# Nanobody substitutions against a cupredoxin family copper-binding protein

The target, a cupredoxin family copper-binding protein: MYFTACSKSSNTYGGGSTGGNTGGNSGGNTGGSTGNTVSISNYTFSPTSLTIAKGTTVKWTNDDQVTHTVTDDNGKFDSGNLPYGQSYSHTFSDTGTFHYHCSIHTYMKGTIIVQ

The starting nanobody, numbered sequentially along its chain: QLQLQESGPGLVKPSETLSLTCTVSGGSVSSSLVLNGWIRQPPGKGLEWIGHIHNGRRTKYNPSLENRVTISVDTSKNQFSLKLSSVTAADTAVYYCAREDHDAVTGDVIEYRGQGTLVTVSS

Backbone model:
Amino acid sequence: MYFTACSKSSNTYGGGSTGGNTGGNSGGNTGGSTGNTVSISNYTFSPTSLTIAKGTTVKWTNDDQVTHTVTDDNGKFDSGNLPYGQSYSHTFSDTGTFHYHCSIHTYMKGTIIVQ
Amino acid sequence: QLQLQESGPGLVKPSETLSLTCTVSGGSVSSSLVLNGWIRQPPGKGLEWIGHIHNGRRTKYNPSLENRVTISVDTSKNQFSLKLSSVTAADTAVYYCAREDHDAVTGDVIEYRGQGTLVTVSS
């Protein structure tokens, strides 16, 4: 991706194919975080860090007018290209700390802490 | 057919401002689904993101550079620009202008990048 520094190479990303984009436009949250919801807006995951119990399903909703992804740093989950208004969910079965990013705009980072 | 062309001086003195312009042809420099920006590659190092401007208005900059960087748009010339102040030898790099066109329905992203221009900060 052009805006990716020191990335996994030359502006290639796996978006644009059939992805894990399974949710509709449910949960039109703006600005606020709830216990298992993350909003993507203004090139930011909100909340940037979210703590959940084991077994929780987290839902990301893209409220930004450009495409983002929700991509685990270690490949445990990846939404693929998530256009404006779409949502992606992942269930966290294991405790731990999961760092993730947007693979298009890699300066966008987030963390899920599962206890 | 969309193309990006960098222009500007290849040599800049330390403490001065590096100034580059990117001319966009085959598309508009600003629209609601366009990001225009700058990346650079110092000699022997990887690509470094500098920043971008969305819809010609909203900027986001690399935090390591943000106090020295301005990205702006001139819609009358269909251009966007980079200014990087107070340069040192560490700012010597190949500078690329870049653009993302987003599709609001499919989520597809089309990327464009210029040929790059070497800017040397000469002691």
């Amino acid at each position: 991706m052009y805006f990716t520094a020191c990335s996994k190479s030359s502006n290639t990303y796996g978006g644009g194919s059939t992805g894990g984009n399974t949710g509709g436009n449910s949960g039109g949250n703006t600005g606020g975080s709830t216990g298992n919801t993350v909003s993507i807006s203004n090139y930011t995951f909100s909340p940037t860090s979210l703590t959940i119990a084991k077994g929780t399903t987290v839902k990301w909703t893209n409220d930004d007018q450009v495409t983002h992804t929700v991509t685990d740093d270690n490949g445990k989950f990846d939404s693929g290209n998530l256009p404006y208004g779409q949502s992606y969910s992942h269930t966290f079965s294991d405790t731990g700390t999961f760092h993730y990013h947007c693979s298009i705009h890699t300066y966008m980072k987030g963390t899920i802490i599962v206890q | 057919q969309l193309q990006l062309q960098e222009s500007g001086p290849g040599l800049v003195k330390p403490s001065e401002t590096l100034s580059l312009t990117c001319t966009v042809s085959g598309g508009s420099v600003s629209s609601s689904l366009v990001l225009n920006g700058w990346i650079r590659q110092p000699p022997g190092k990887g690509l470094e993101w500098i920043g971008h401007i969305h819809n010609g208005r909203r900027t986001k900059y690399n935090p390591s550079l943000e106090n020295r960087v301005t990205i702006s748009v001139d819609t009358s010339k269909n251009q966007f620009s980079l200014k990087l102040s107070s340069v040192t030898a560490a700012d010597t790099a190949v500078y690329y202008c870049a653009r993302e066109d987003h599709d609001a329905v499919t989520g597809d992203v089309i990327e464009y990048r210029g040929q790059g221009t070497l800017v040397t900060v000469s002691s």

All structures and outcomes here are computed predictions about the interface, and none has been checked by experiment.

1. What happens with aspartate in place of Glu100 and threonine in place of His102, both in the binder's CDR3? Glu100 lies against target Phe3 and hydrogen-bonds to His105, while His102 rests on target Val66 and Thr67 and bonds to the latter's backbone. The result is a large predicted loss, and no reliable binding pose emerges. Shortening both side chains probably removes too much support, though their effects cannot be separated.

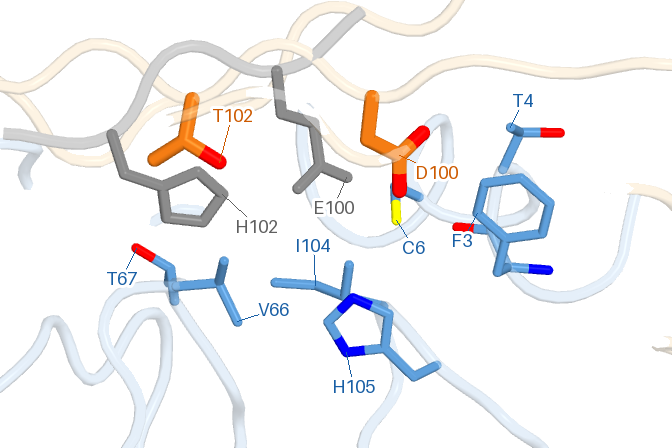
Aspartate and threonine in place of Glu100 and His102, with old side chains gray, new ones orange and target residues, including Phe3, Thr67 and His105, blue. Here and below, any dashes link polar atoms that lie close in one sampled model; the description keeps to bonds found in a majority of the models.

2. Does isoleucine in place of Tyr112 matter, given that this CDR3 tyrosine has no lasting contact with the target? The substitution is predicted to be neutral, and the starting design remains the current lead. Isoleucine finds no steady partner either, which suggests that the interface does not depend on this ring.

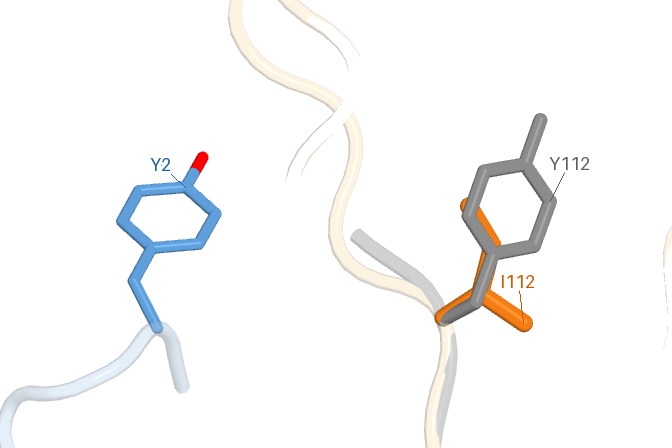
Isoleucine in place of Tyr112, shown with target Tyr2.

3. What about asparagine in place of Leu33 in CDR1, with serine in place of Asp103 in CDR3? The old residues only graze target Gln65 and Thr67, respectively. This mutant is a predicted gain and becomes the current lead. The new residues touch the same partners just as lightly, but the binder shifts and its framework Ile39 meets target Phe3. Removing an exposed hydrophobic group or a charge at the rim may help, but neither substitution can take the credit alone.

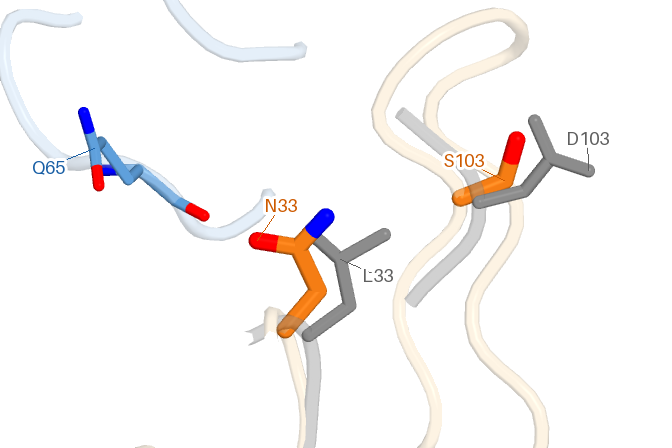
Asparagine and serine in place of Leu33 and Asp103, with target Gln65 and the old binder overlaid on the new pose.

4. How does the binder fare with histidine in place of Asn33 and phenylalanine in place of Lys60? Asn33 brushes target Gln65, and Lys60, in CDR2, leans on target Tyr43. The pair is predicted to be harmful. In a shifted pose, His33 lies against target Gln65 and bonds to its backbone, while Phe60 meets target Tyr43 and Tyr107. These added contacts do not explain the loss.

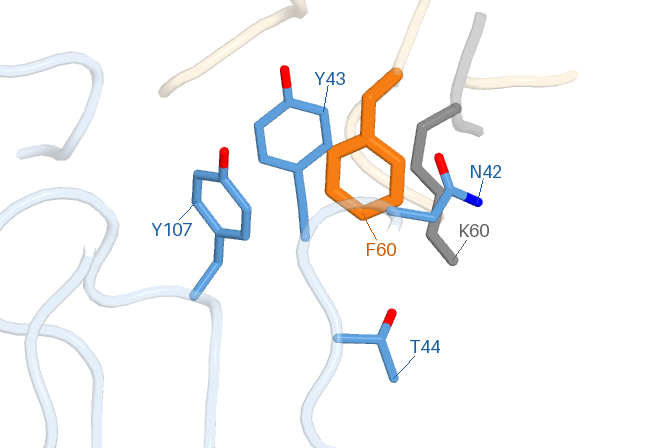
Phenylalanine in place of Lys60, shown with target Asn42, Tyr43 and Tyr107.

5. What follows from valine in place of Leu35 and alanine in place of Thr106? Leu35, in CDR1, sits against target Tyr43 and Val66, whereas Thr106, in CDR3, has no steady partner. A predicted loss follows. The binder moves, Val35 meets target Phe3 instead, and Ala106 skims target Tyr13 and Pro83. Valine may fill leucine's hydrophobic site poorly, although the alanine could also contribute.

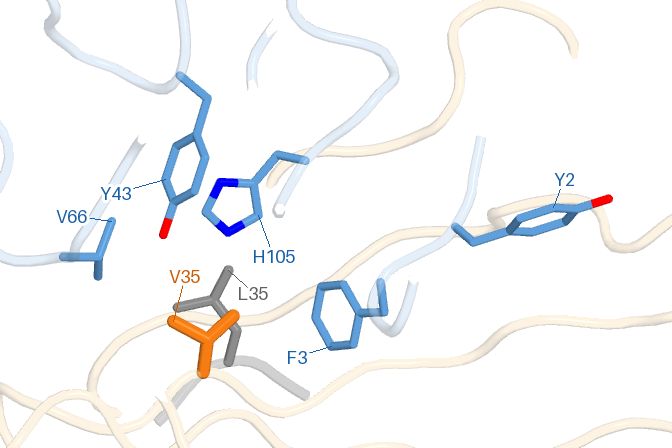
Valine in place of Leu35, shown with target Phe3, Tyr43 and Val66.

6. Can methionine serve in place of Glu100, which touches target Phe3 and hydrogen-bonds to His105? It is predicted to be strongly deleterious, leaving no dependable pose. Methionine has similar reach but no carboxylate, so the likely cost is the loss of a good hydrogen-bond acceptor for the target's histidine.

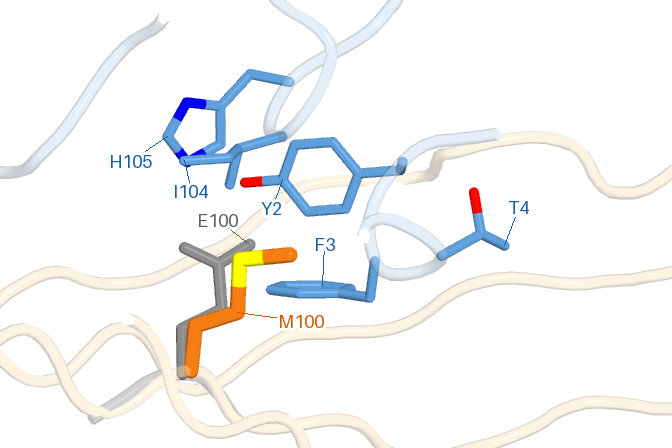
Methionine in place of Glu100, overlaid on the earlier pose with target Phe3, Ile104 and His105.

7. What if the binder has tyrosine in place of His54 and aspartate in place of Glu100? His54, in CDR2, rests on target Val66, and Glu100 engages target Phe3 and His105. The outcome is a predicted loss. Asp100 still bonds to target His105 and lies against it, but the binder adopts a different pose, with Tyr54 on target Phe3. A shorter acid can therefore reach the histidine, though it or the larger ring at position 54 may force a poorer arrangement.

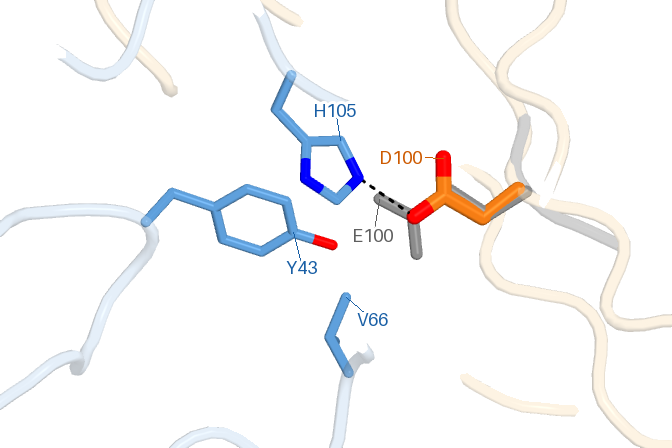
Aspartate in place of Glu100, with target Tyr43, Val66 and His105 and the old binder overlaid on the new pose.

8. How does CDR3 respond to glycine in place of Ala98 and proline in place of Gly107? Ala98 contacts target Phe3, and the backbone of Gly107 hydrogen-bonds to target Thr67 and Asn81. Together the substitutions are predicted to be deleterious. Gly98 hardly reaches Phe3, and Pro107 lies against target Asn81 and Pro83, keeping only the bond to Asn81. Proline restricts the backbone and lacks an amide hydrogen, either of which could cost the Thr67 bond, but the lost methyl at position 98 may matter too.

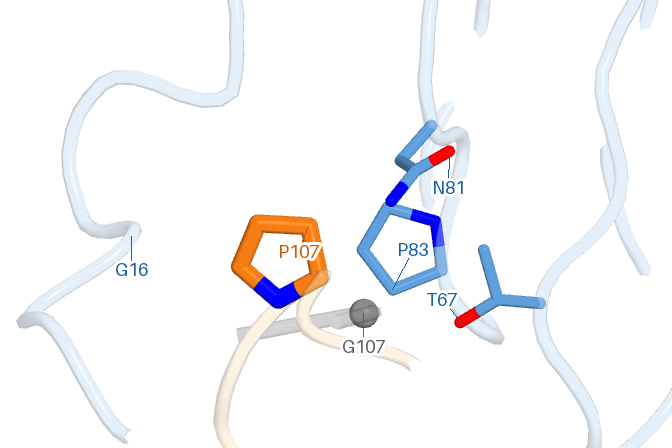
Proline in place of Gly107, with target Thr67, Asn81 and Pro83 and the old binder overlaid on the new pose.

9. What comes of asparagine in place of Lys60 and aspartate in place of Glu111? The lysine leans on target Tyr43, and the CDR3 glutamate on target Thr4. This mutant is predicted to be harmful. Asn60 stays on Tyr43, while Asp111 touches target Met1 and bonds to the backbones of Met1 and Tyr2. The pose shifts, bringing binder Leu35 and His52 against target Phe3. Nothing in these contacts clearly accounts for the loss.

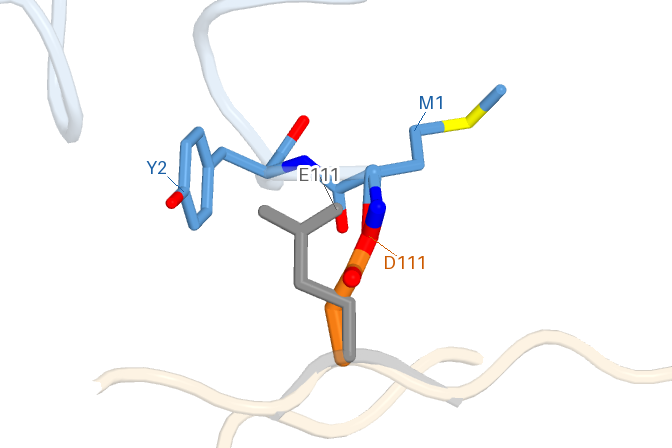
Aspartate in place of Glu111, with target Met1 and Tyr2 and the old binder overlaid on the new pose.

10. What does aspartate in place of Glu111, the neighbor of target Thr4, do alone? It is predicted to be harmless, with no gain, and is not carried forward. Asp111 settles on target Met1 and Tyr2, and a shift brings binder Leu35, Trp49 and His52 onto target Phe3. By inference, the previous loss owes more to Asn60, perhaps because it lacks lysine's length and charge.

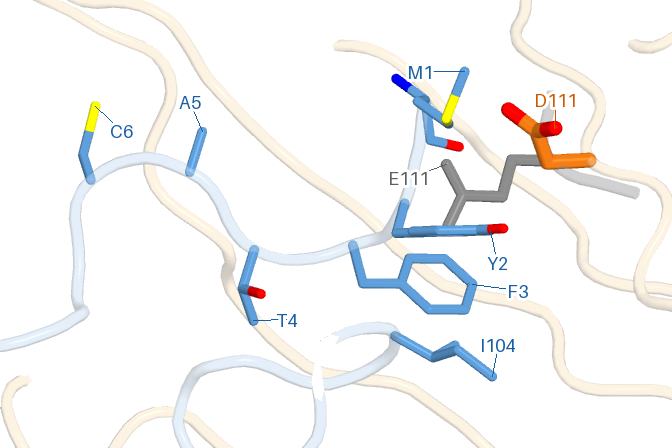
Aspartate in place of Glu111, shown with target Met1, Tyr2, Phe3 and Thr4.

11. What is the effect of alanine in place of Gly37 and asparagine in place of Thr106? Gly37, in CDR1, just reaches target Phe3, and Thr106 has no regular contact. The effect is a predicted loss. Ala37 has no steady partner, and Asn106 only brushes target Asn21 and Pro83. As the binder shifts, its Leu47 meets target Phe3, but its Leu35, Ala98 and His52 lose, respectively, contact with Val66, contact with Phe3 and a hydrogen bond to Tyr107. The harm is probably indirect, arising from this reseating.

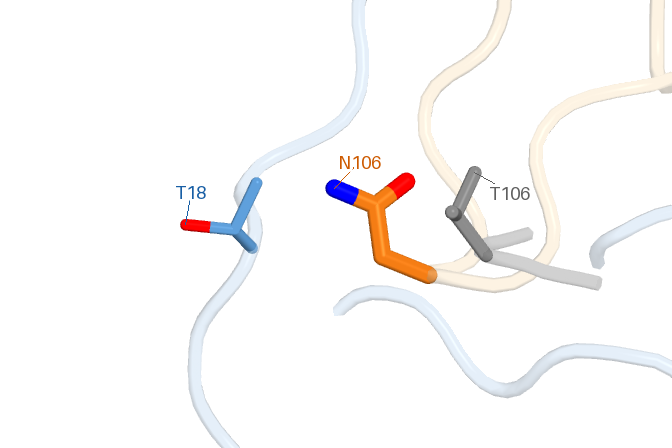
Asparagine in place of Thr106, with target Thr18 and the old binder overlaid on the new pose.

12. How does tryptophan do in place of Ala98, whose methyl group touches target Phe3? The substitution is predicted to be deleterious. The pose moves, and Trp98 makes no lasting contact with the target. Aromatic rings often pair well, but this one is probably too bulky for the space alanine occupies.

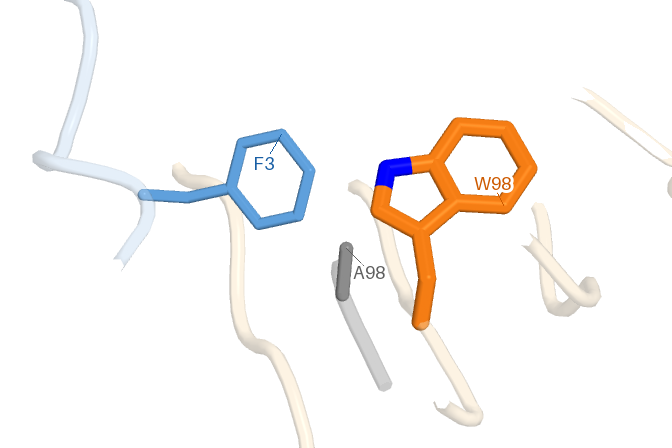
Tryptophan in place of Ala98, shown with target Phe3.

13. Does leucine in place of Asn36 matter, given that this CDR1 asparagine has no lasting contact with the target? It brings a large predicted gain, and the mutant, which retains Asn33 and Ser103, becomes the current lead. Leu36 has no steady target partner either. Elsewhere, binder Asn33 gains a hydrogen bond to the backbone of target Gln65, and binder Ala98 leaves target Phe3. Leucine may settle CDR1 from within and position its neighbors, an effect that direct contacts cannot establish.

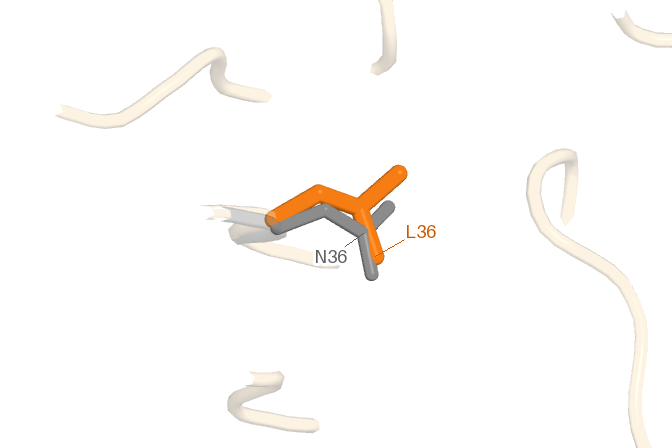
Leucine in place of Asn36, with the old binder overlaid on the new pose and no target residue near enough to draw.

14. What happens with serine in place of Gly107, whose backbone bonds to target Thr67 and Asn81? The predicted loss is large. Ser107 lies against target Asn81 and Pro83 and keeps the Asn81 bond, but loses the one to Thr67. The binder shifts, and its Lys60 loses a bond to the backbone of target Asn42. Serine and proline give the same local pattern, suggesting that a side chain here pushes the loop away from Thr67.

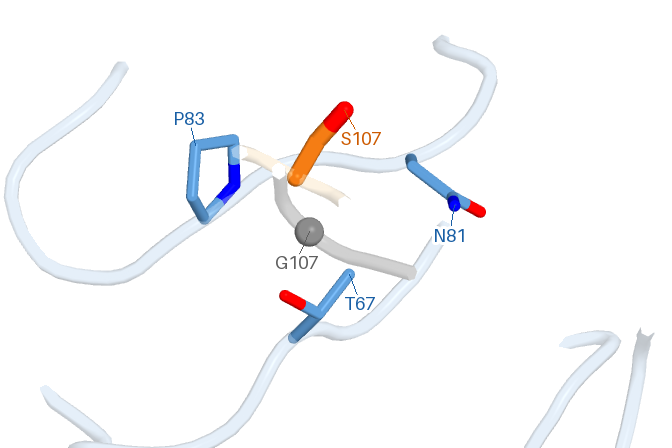
Serine in place of Gly107, shown with target Thr67, Asn81 and Pro83.

15. What about tyrosine in place of Asn33, with methionine in place of Ile110? Asn33 now bonds to the backbone of target Gln65, while Ile110, in CDR3, has no steady partner. The pair is predicted to be very harmful. Tyr33 merely grazes target Gln65 and Tyr84, Met110 finds no lasting contact, and a shift puts binder Leu35, Trp49 and His52 on target Phe3. Losing the Gln65 bond is a plausible cause, though methionine's share is unknown.

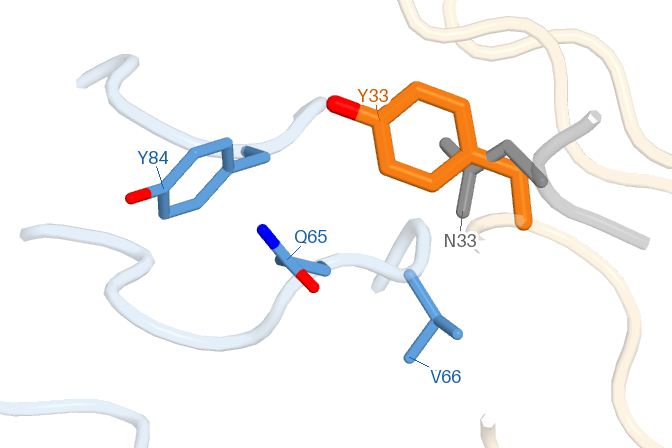
Tyrosine in place of Asn33, shown with target Gln65, Val66 and Tyr84.

16. How does the current lead take phenylalanine in place of Leu35 and threonine in place of Glu111? Leu35 rests on target Tyr43, and Glu111 skims the target from Met1 to Thr4. A large predicted loss results, with no trustworthy pose to inspect. The rigid ring may crowd the site beside Tyr43, or removing the charge at position 111 may hurt.

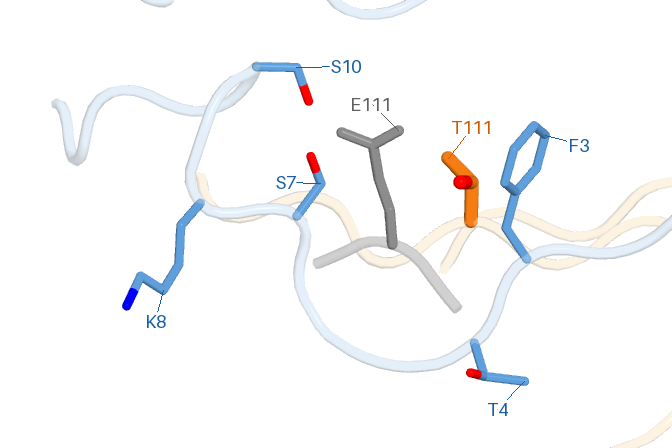
Threonine in place of Glu111, shown with target Phe3, Thr4, Ser7 and Lys8.

17. What happens in CDR2 with asparagine in place of Arg58 and arginine in place of Lys60? Arg58 brushes target Asn42, while Lys60 bonds to that residue's backbone and leans on target Tyr43. The combination is predicted to be strongly deleterious. In a shifted pose, Asn58 still brushes Asn42, and Arg60 lies against target Tyr43 and Tyr107 without the backbone bond. Arginine's broad tip may fit less well than lysine's amine, though the charge lost at position 58 could also count.

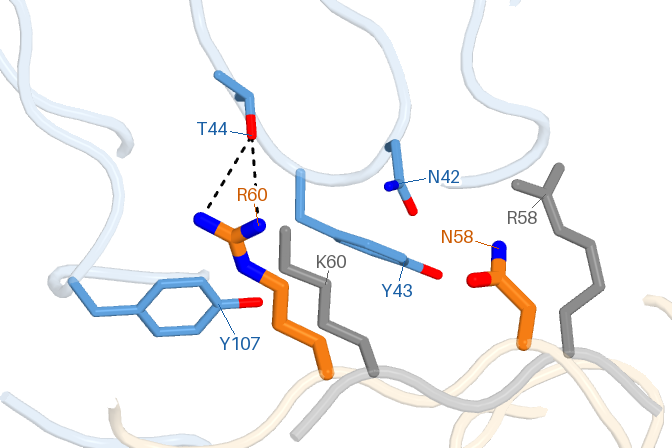
Asparagine and arginine in place of Arg58 and Lys60, shown with target Asn42, Tyr43 and Tyr107.

The best design overall is mutant 13, with asparagine in place of Leu33, leucine in place of Asn36 and serine in place of Asp103. It is a large predicted gain over the start, and its interface is modelled with moderate confidence.

Its sequence: QLQLQESGPGLVKPSETLSLTCTVSGGSVSSSNVLLGWIRQPPGKGLEWIGHIHNGRRTKYNPSLENRVTISVDTSKNQFSLKLSSVTAADTAVYYCAREDHSAVTGDVIEYRGQGTLVTVSS

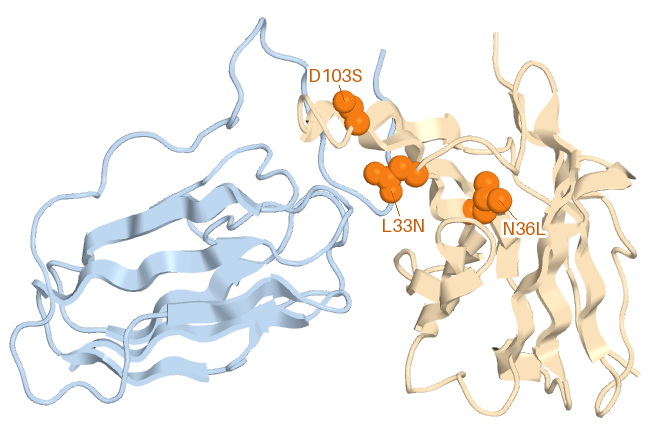
The whole final complex, with the target pale blue, the binder pale orange and side chains that differ from the start as orange spheres.

The predictions favor a binder that grips the target's loops with well-placed hydrogen bonds and modest hydrophobic contacts. The clearest preferences are in CDR3: glutamate at position 100 to bond to target His105, and glycine at 107 so that the backbone reaches target Thr67 and Asn81. Nearby, binder His102 covers target Val66 and bonds to the Thr67 backbone, while binder Val109 rests on Thr67 and binder His54 on Val66.

Target Tyr43 is met by binder Leu35, His52 and Lys60, and target Tyr107 by binder Trp49 and a hydrogen bond from His52. The predictions favor leucine at 35, lysine at 60 for the backbone of target Asn42, and asparagine at 33 for the backbone of target Gln65, although these preferences rest on paired substitutions. Leucine at 36 is strongly favored on its own, despite having no steady target contact.

The predictions argue against a side chain at 107, a nonpolar residue at 100 and great bulk at 98. They also give little reason to chase extra contact with target Phe3, which accompanies gains, losses and neutral results alike.